The target is DNA-damage-inducible protein I from Enterobacterales, possibly a single domain of it.

Target sequence: MLYVEVTIDKKKELPKGALSALAVEFNKRLQSKFPDIEATIRMAGIDKLSVRNGTADDKDVIEQILQETWESADDWFF

Starting minibinder sequence: SVRREKAEKVWNKLEKELGLVSKDPLVALGSYRLAFKFQNPSDKEIKRLLRKFKKKLKNMDELGDDDIDELVEIFKELYEKIEKKRKEKAQ

Predicted structure:
């Protein structure tokens, strides 16, 4: 099972609704490519993407999916 | 990755000019894109800048040096407009 954690710096002050919507959309897109994957997103002291139990290639794909997710925010966050 | 290399170039310039520090430039830029969209959706000039920002982020792996400089300038203008408005309201 792949484990993904995204932390976003608290100074950006993202509302809970935005964080929740991002988590739903990100997990949906991840699970279309990785059937055995779980991602969490939370506010913390730093911006970070962590991947456990994956290869470096897996991390690159996961990074790309994350970037595509917030680049398309107009499609899933109104 | 190419996206990460481009993001690092952008963020190195932003750190130098604005003092913004991050260990993950891709997450930093993406989450700022989301933060900017949420905070000021009604301002016409901010909407114009956000559209340009979004296009550059979407094509991050294809950006040349001129595009990177333009992305840095777009970010700086967005940051100043949004942070300035937030701080003025807090006073």
């Amino acid at each position: 099972m792949l484990y993904v954690e995204v932390t976003i710096d608290k100074k950006k002050e993202l509302p809970k609704g935005a964080l929740s919507a991002l988590a739903v959309e990100f997990n949906k897109r991840l699970q279309s490519k990785f059937p055995d994957i779980e991602a969490t997103i939370r506010m913390a002291g730093i911006d970070k993407l962590s991947v456990r139990n994956g290869t470096a290639d897996d991390k690159d794909v996961i990074e790309q999916i994350l970037q595509e997710t917030w680049e398309s925010a107009d499609d899933w966050f109104f | 990755s190419v996206r990460r290399e481009k993001a690092e170039k952008v963020w190195n310039k932003l750190e130098k000019e604005l003092g913004l520090v991050s260990k993950d430039p891709l997450v930093a830029l993406g989450s700022y894109r989301l933060a900017f969209k949420f905070q000021n959706p009604s301002d016409k000039e901010i909407k114009r800048l956000l559209r340009k920002f979004k296009k550059k982020l979407k094509n991050m792996d294809e950006l040349g040096d001129d595009d990177i400089d333009e992305l840095v300038e777009i970010f700086k203008e967005l940051y100043e407009k949004i942070e300035k408005k937030r701080k003025e309201k807090a006073q």

All structures and effects described here come from computational prediction, and none has been confirmed by experiment.

The first variant changes binder valine 27 to methionine and leucine 57 to tyrosine, and predicted binding is weaker. In helix 2, Val27 rests against target Asp47 and Trp70, while methionine also reaches Val6, Lys48, Leu49 and Leu66. In helix 3, Tyr57 adds target Gln67 to the existing Glu71 contact. However, binder Arg3 and Arg33 lose their polar bonds to the target's Trp70 and Glu71 region, suggesting that the added bulk shifts the fit. The starting design remains the current lead.

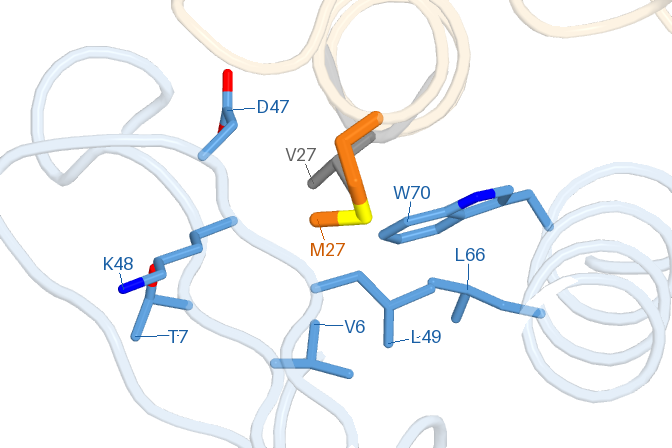
Binder valine 27 to methionine near target Asp47, Leu49 and Trp70, with the old side chain gray, the new one orange and target residues blue. In every panel, a dashed line is a polar contact in that particular model; the text follows the consensus of the predictions, so the two can differ.

Changing arginine 3 to methionine and arginine 33 to lysine is predicted to be neutral, so neither is kept. In helix 1, Met3 trades a salt bridge with target Glu71 for contact with Gln64 and Gln67. In helix 2, Lys33 retains a hydrogen bond to the target's Trp70 backbone but loses the bonds to Glu71 and Asp74. These interactions appear dispensable or compensated elsewhere.

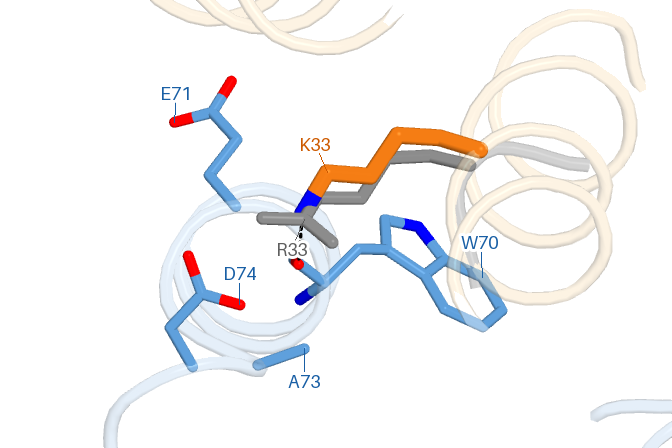
Binder arginine 33 to lysine beside target Trp70, Glu71 and Asp74.

Alanine 28 to serine, in helix 2, is expected to leave affinity unchanged and is set aside. Alanine only grazes target Lys12 and Asp47, whereas the serine hydroxyl hydrogen-bonds to Asp47. Binder Arg33 meanwhile loses its bond to the target's Glu71 backbone, which may offset the gain.

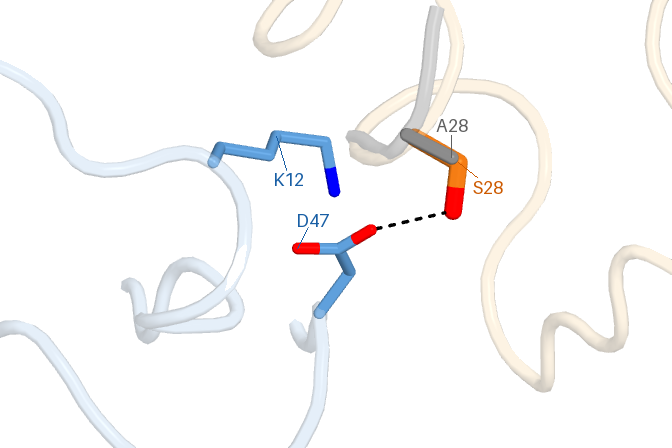
Binder alanine 28 to serine near target Lys12 and Asp47.

With valine 27 to isoleucine and serine 31 to glutamate, predicted binding is much weaker, and the pair is rejected. The variant cannot be placed reliably on the target. In the current lead, Ser31 of helix 2 nestles among target Ile8, Lys12 and Trp70 and hydrogen-bonds to Lys12. A larger, charged residue may not fit there, although Ile27 could also be responsible.

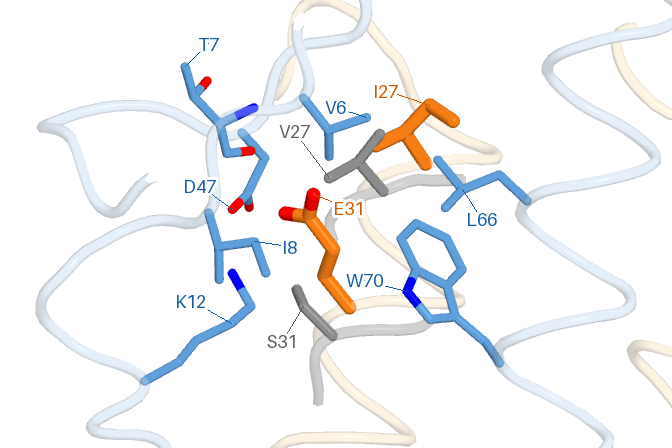
Binder serine 31 to glutamate and valine 27 to isoleucine among target Ile8, Lys12, Asp47 and Trp70.

Replacing arginine 3 with proline and leucine 26 with alanine is predicted to be deleterious, and the current lead stands. Pro3 touches target Gln64 instead of pairing with Glu71. In helix 2, Leu26 lies against target Glu63 and Gln67, whereas alanine offers only a backbone hydrogen bond to Gln67. Since Arg3 was replaced earlier without net cost, lost leucine packing or proline's constraint on the helix seems the likelier cause.

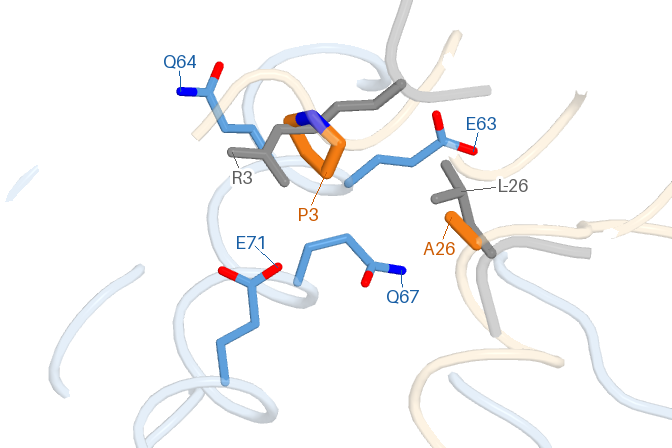
Binder leucine 26 to alanine and arginine 3 to proline near target Glu63, Gln64, Gln67 and Glu71.

The variant with valine 27 to leucine and tyrosine 32 to lysine is expected to be a much weaker binder and is dropped. No dependable arrangement of the complex emerges. Tyr32 in helix 2 had leaned on target Lys12, which another lysine might repel. Every enlargement of Val27 so far also accompanies a loss, though always alongside another replacement.

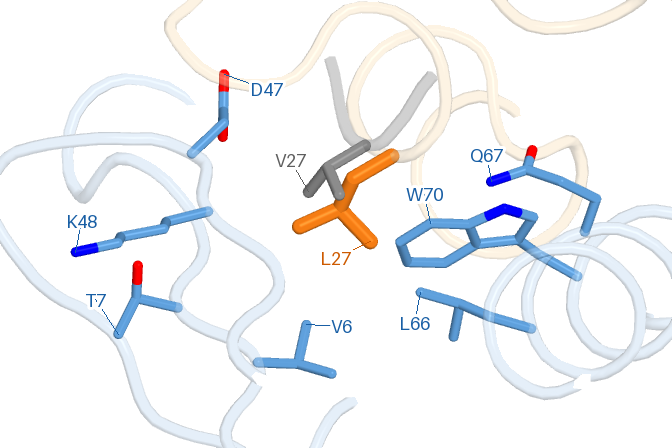
Binder valine 27 to leucine, laid onto the earlier design's pose near target Asp47, Leu66 and Trp70.

Glycine 30 to alanine, in helix 2, is expected to reduce affinity and is not retained. Glycine sits just within reach of target Gln67 and Trp70, and the added methyl presses on Trp70. Binder Leu26 loses target Gln67, and binder Arg33 loses its bonds to Glu71 and Asp74. The absence of a side chain probably lets the helix approach closely.

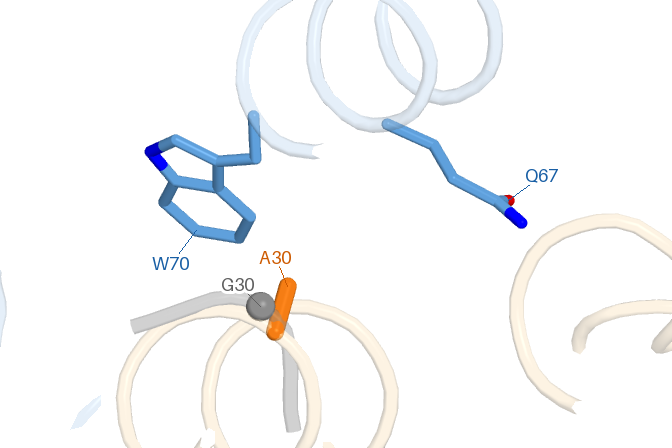
Binder glycine 30 to alanine facing target Gln67 and Trp70.

For leucine 26 to methionine, predicted binding is about the same, and leucine stays. Both side chains cover target Glu63 and Gln67, so either hydrophobic residue seems adequate here.

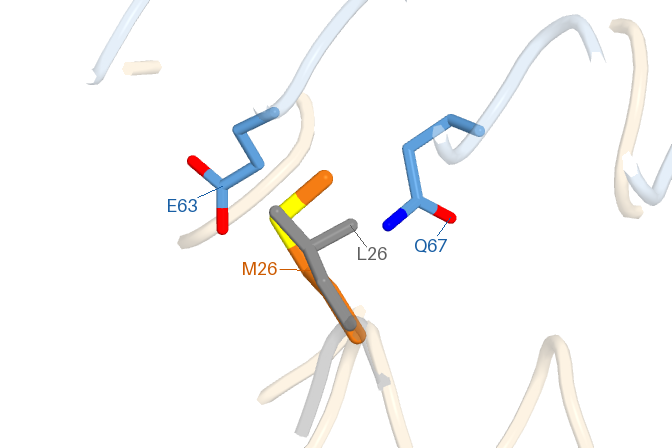
Binder leucine 26 to methionine against target Glu63 and Gln67.

Leucine 34 to valine with lysine 58 to asparagine is predicted to be deleterious and is discarded. In helix 2, Leu34 reaches target Leu14, but the shorter valine meets Trp70 instead, and binder Val27 loses its own contact with that tryptophan. In helix 3, Asn58 settles against target Glu71, which lysine only skimmed. Poorer filling of the hydrophobic site around position 34 is a plausible cause.

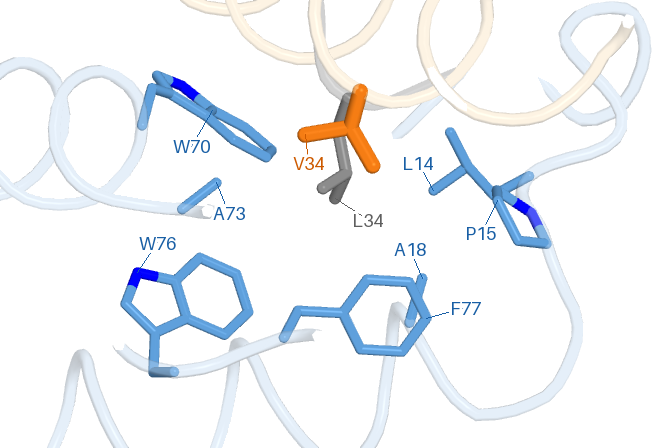
Binder leucine 34 to valine among target Leu14, Ala18, Trp70 and Trp76.

Serine 22 to arginine and aspartate 24 to lysine, in the loop before helix 2, are together expected to reduce affinity sharply, and neither is kept. The resulting pose is too uncertain to interpret. In the current lead, Ser22 scarcely meets target Asp47, while Asp24 hydrogen-bonds to the Leu49 backbone. Although Asp24 lies near the like-charged target Glu63, that bond, which lysine's side chain cannot accept, may matter more.

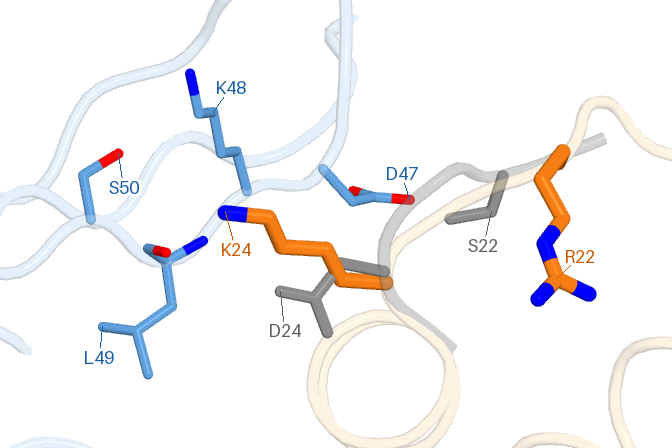
Binder aspartate 24 to lysine and serine 22 to arginine, laid onto the earlier design's pose beside target Asp47, Lys48 and Leu49.

Lysine 37 to methionine, in helix 2, is predicted to be neutral and is not adopted. Methionine preserves the contact with target Ala73 while giving up the salt bridge to Asp74, suggesting that this charge contributes little overall.

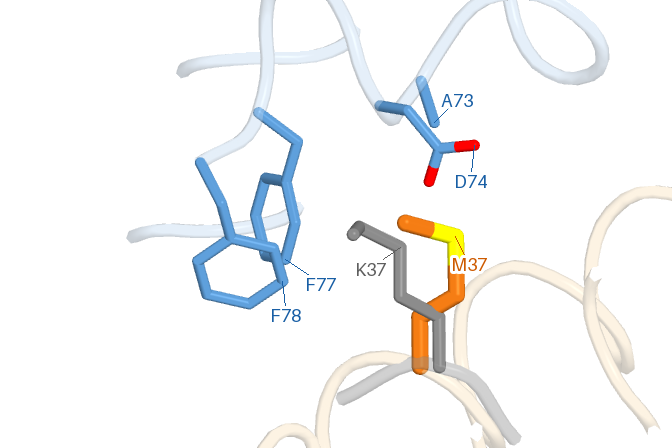
Binder lysine 37 to methionine near target Ala73 and Asp74.

Predicted binding is weaker with tyrosine 32 to phenylalanine and leucine 34 to isoleucine, so the current lead is unchanged. Phe32 still lies against target Lys12, and Ile34 touches Trp70 as well as Leu14. As with valine at 34, binder Val27 loses target Trp70. Branching near the backbone may therefore disturb the fit, although neither variant isolates it.

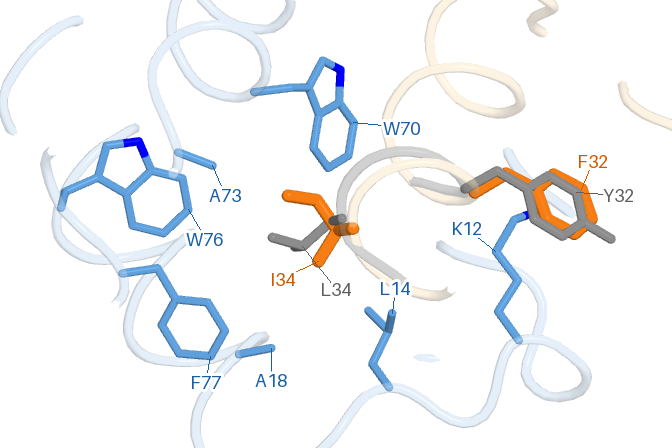
Binder leucine 34 to isoleucine and tyrosine 32 to phenylalanine near target Lys12, Leu14 and Trp70.

Combining leucine 26 to methionine with alanine 28 to asparagine is expected to give a much weaker binder, and the variant is rejected. Asn28 hydrogen-bonds to target Lys12 and contacts Asp47, while Met26 keeps Gln67 but loses Glu63. Because Met26 alone was neutral, suspicion falls on asparagine or the combination. The contacts do not explain so large a loss.

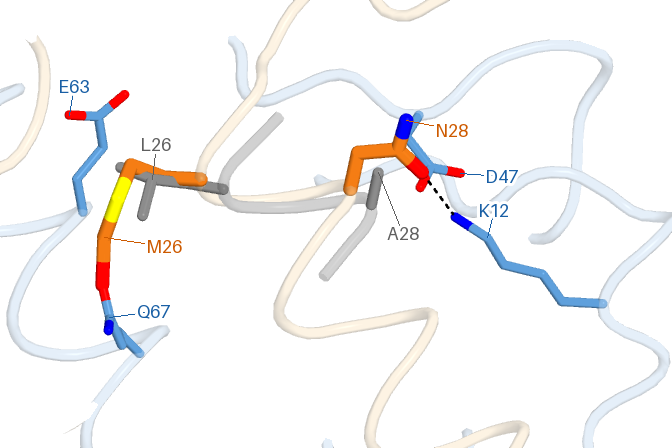
Binder leucine 26 to methionine and alanine 28 to asparagine near target Lys12, Asp47, Glu63 and Gln67.

Arginine 33 to tyrosine with leucine 34 to phenylalanine is expected to enhance affinity, and this variant becomes the current lead. Tyr33 lies against target Trp70 and Glu71 in place of arginine's hydrogen bonds and salt bridge. Where Leu34 met Leu14, Phe34 reaches target Ala18, Leu22, Trp70, Ala73 and Trp76. The ring plausibly fills this hydrophobic pocket better than the smaller side chains, but the credit belongs to the pair.

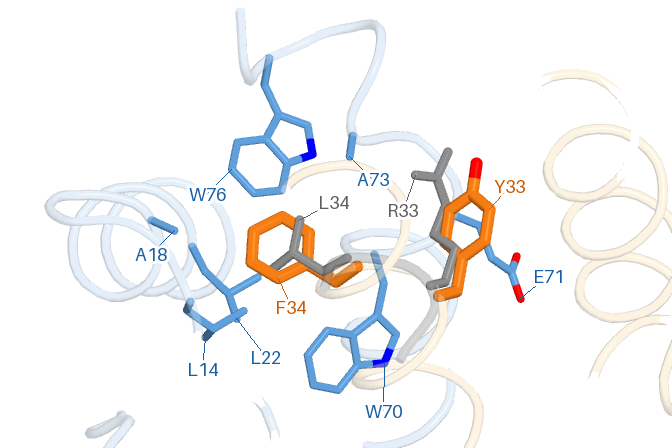
Binder leucine 34 to phenylalanine and arginine 33 to tyrosine among target Ala18, Leu22, Trp70, Glu71 and Trp76.

On this background, lysine 37 to leucine is predicted to be beneficial and is carried forward. The salt bridge to target Asp74 disappears and leucine only brushes Ala73 and Asp74, but binder Phe34 gains contact with target Leu14. The benefit may be indirect, through better seating of the ring. Methionine's neutral result came before that ring was present.

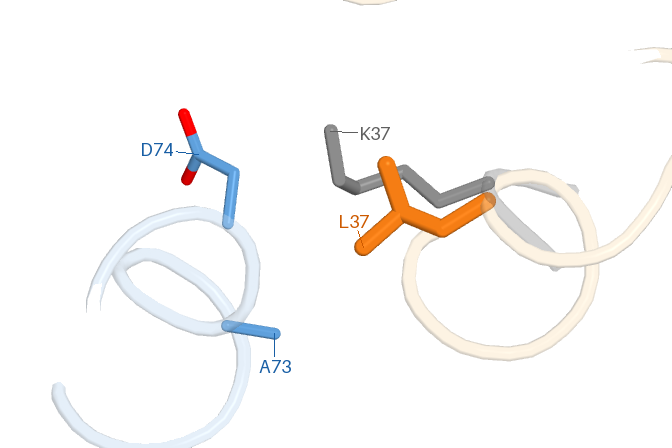
Binder lysine 37 to leucine beside target Ala73 and Asp74.

Alanine 28 to arginine is expected to reduce affinity and is not kept. Alanine now rests against target Asp47. Arginine adds a salt bridge to that residue but brings positive charge close to target Lys12. Binder Ser31 loses target Ile8, and binder Arg86 loses its salt bridge to Glu13. Repulsion and crowding probably outweigh the new pairing.

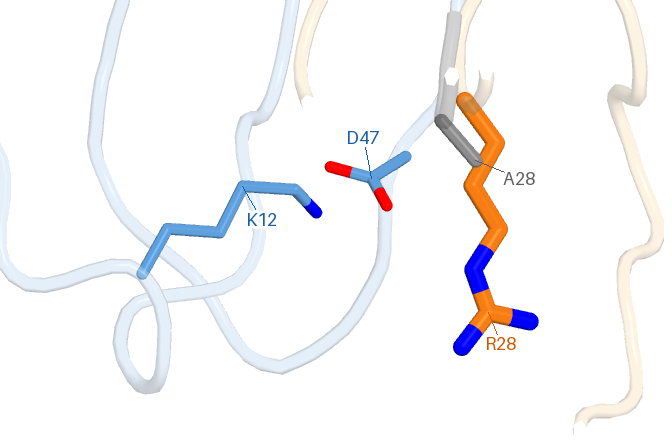
Binder alanine 28 to arginine near target Lys12 and Asp47.

With valine 21 to lysine and alanine 28 to serine, predicted binding is stronger, and both enter the current lead. Neither residue at loop position 21 makes lasting contact with the target. Ser28 keeps alanine's contact with target Asp47 and adds a hydrogen bond without the bulk of asparagine or arginine. Serine alone was neutral earlier, so the gain may depend on the new background or on Lys21.

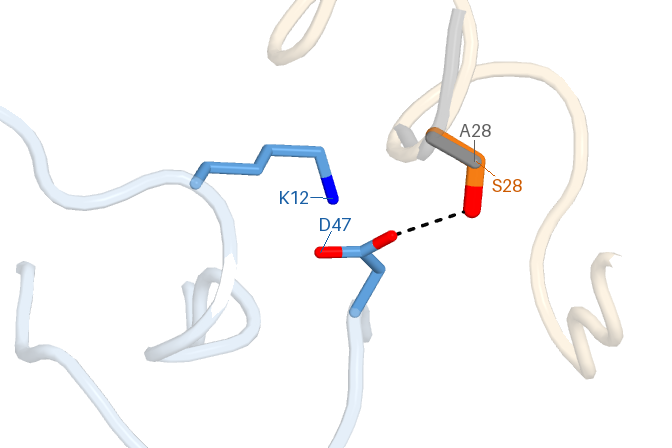
Binder alanine 28 to serine near target Lys12 and Asp47.

Alanine 35 to leucine, in helix 2, is predicted to be neutral, and alanine stays. Leucine makes fuller contact with target Lys12 and Leu14, but binder Ser31, Phe38 and Arg86 lose interactions with target Lys12, Leu14 and Glu13, respectively. The changes seem to cancel.

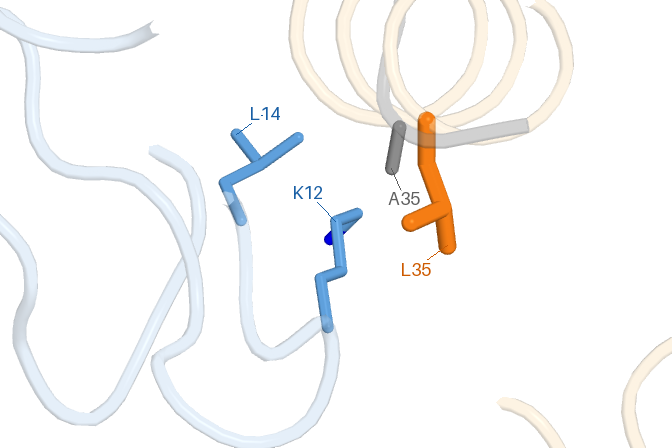
Binder alanine 35 to leucine against target Lys12 and Leu14.

The best design thus carries Lys21, Ser28, Tyr33, Phe34 and Leu37. Its interface is modelled with confidence, and it is expected to be a much stronger binder than the starting design.

Final sequence: SVRREKAEKVWNKLEKELGLKSKDPLVSLGSYYFAFLFQNPSDKEIKRLLRKFKKKLKNMDELGDDDIDELVEIFKELYEKIEKKRKEKAQ

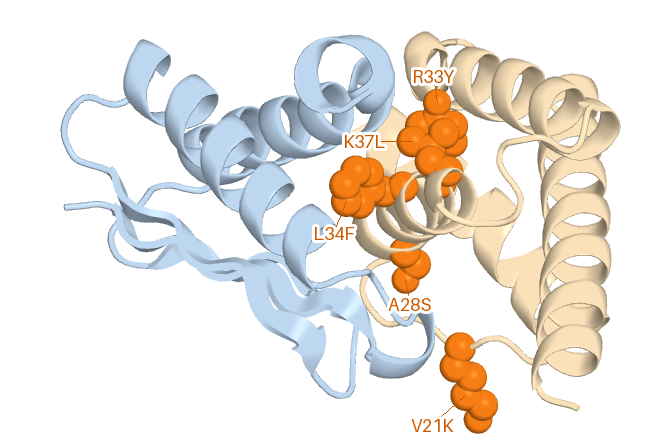
The final complex, with the target pale blue, the binder pale orange and side chains that differ from the start as orange spheres.

The predictions favor a binder whose helix 2 sets large hydrophobic side chains beside small ones. Phe34 fills the target pocket lined by Leu14, Ala18, Leu22, Trp70, Ala73 and Trp76, with Tyr33 against Trp70 and Glu71. Binder Leu37 and Phe38 extend this patch to target Phe78, and position 26 suits leucine or methionine. Close approach appears to need glycine at 30, valine at 27 and a small residue at 28 and 31, where serines bond to target Asp47 and Lys12. Around this core, binder Tyr32 covers target Lys12, Asp24 bonds to the Leu49 backbone, and Arg4, Lys54 and Arg86 pair with acidic target residues.

The predictions disfavor a side chain at 30 and bulk at 28. Less certainly, because the replacements came in pairs, they disfavor larger residues at 27, glutamate at 31, valine or isoleucine at 34, and positive charge at 22, 24 or 32. An added contact or salt bridge is not expected to help if it unsettles the neighboring fit.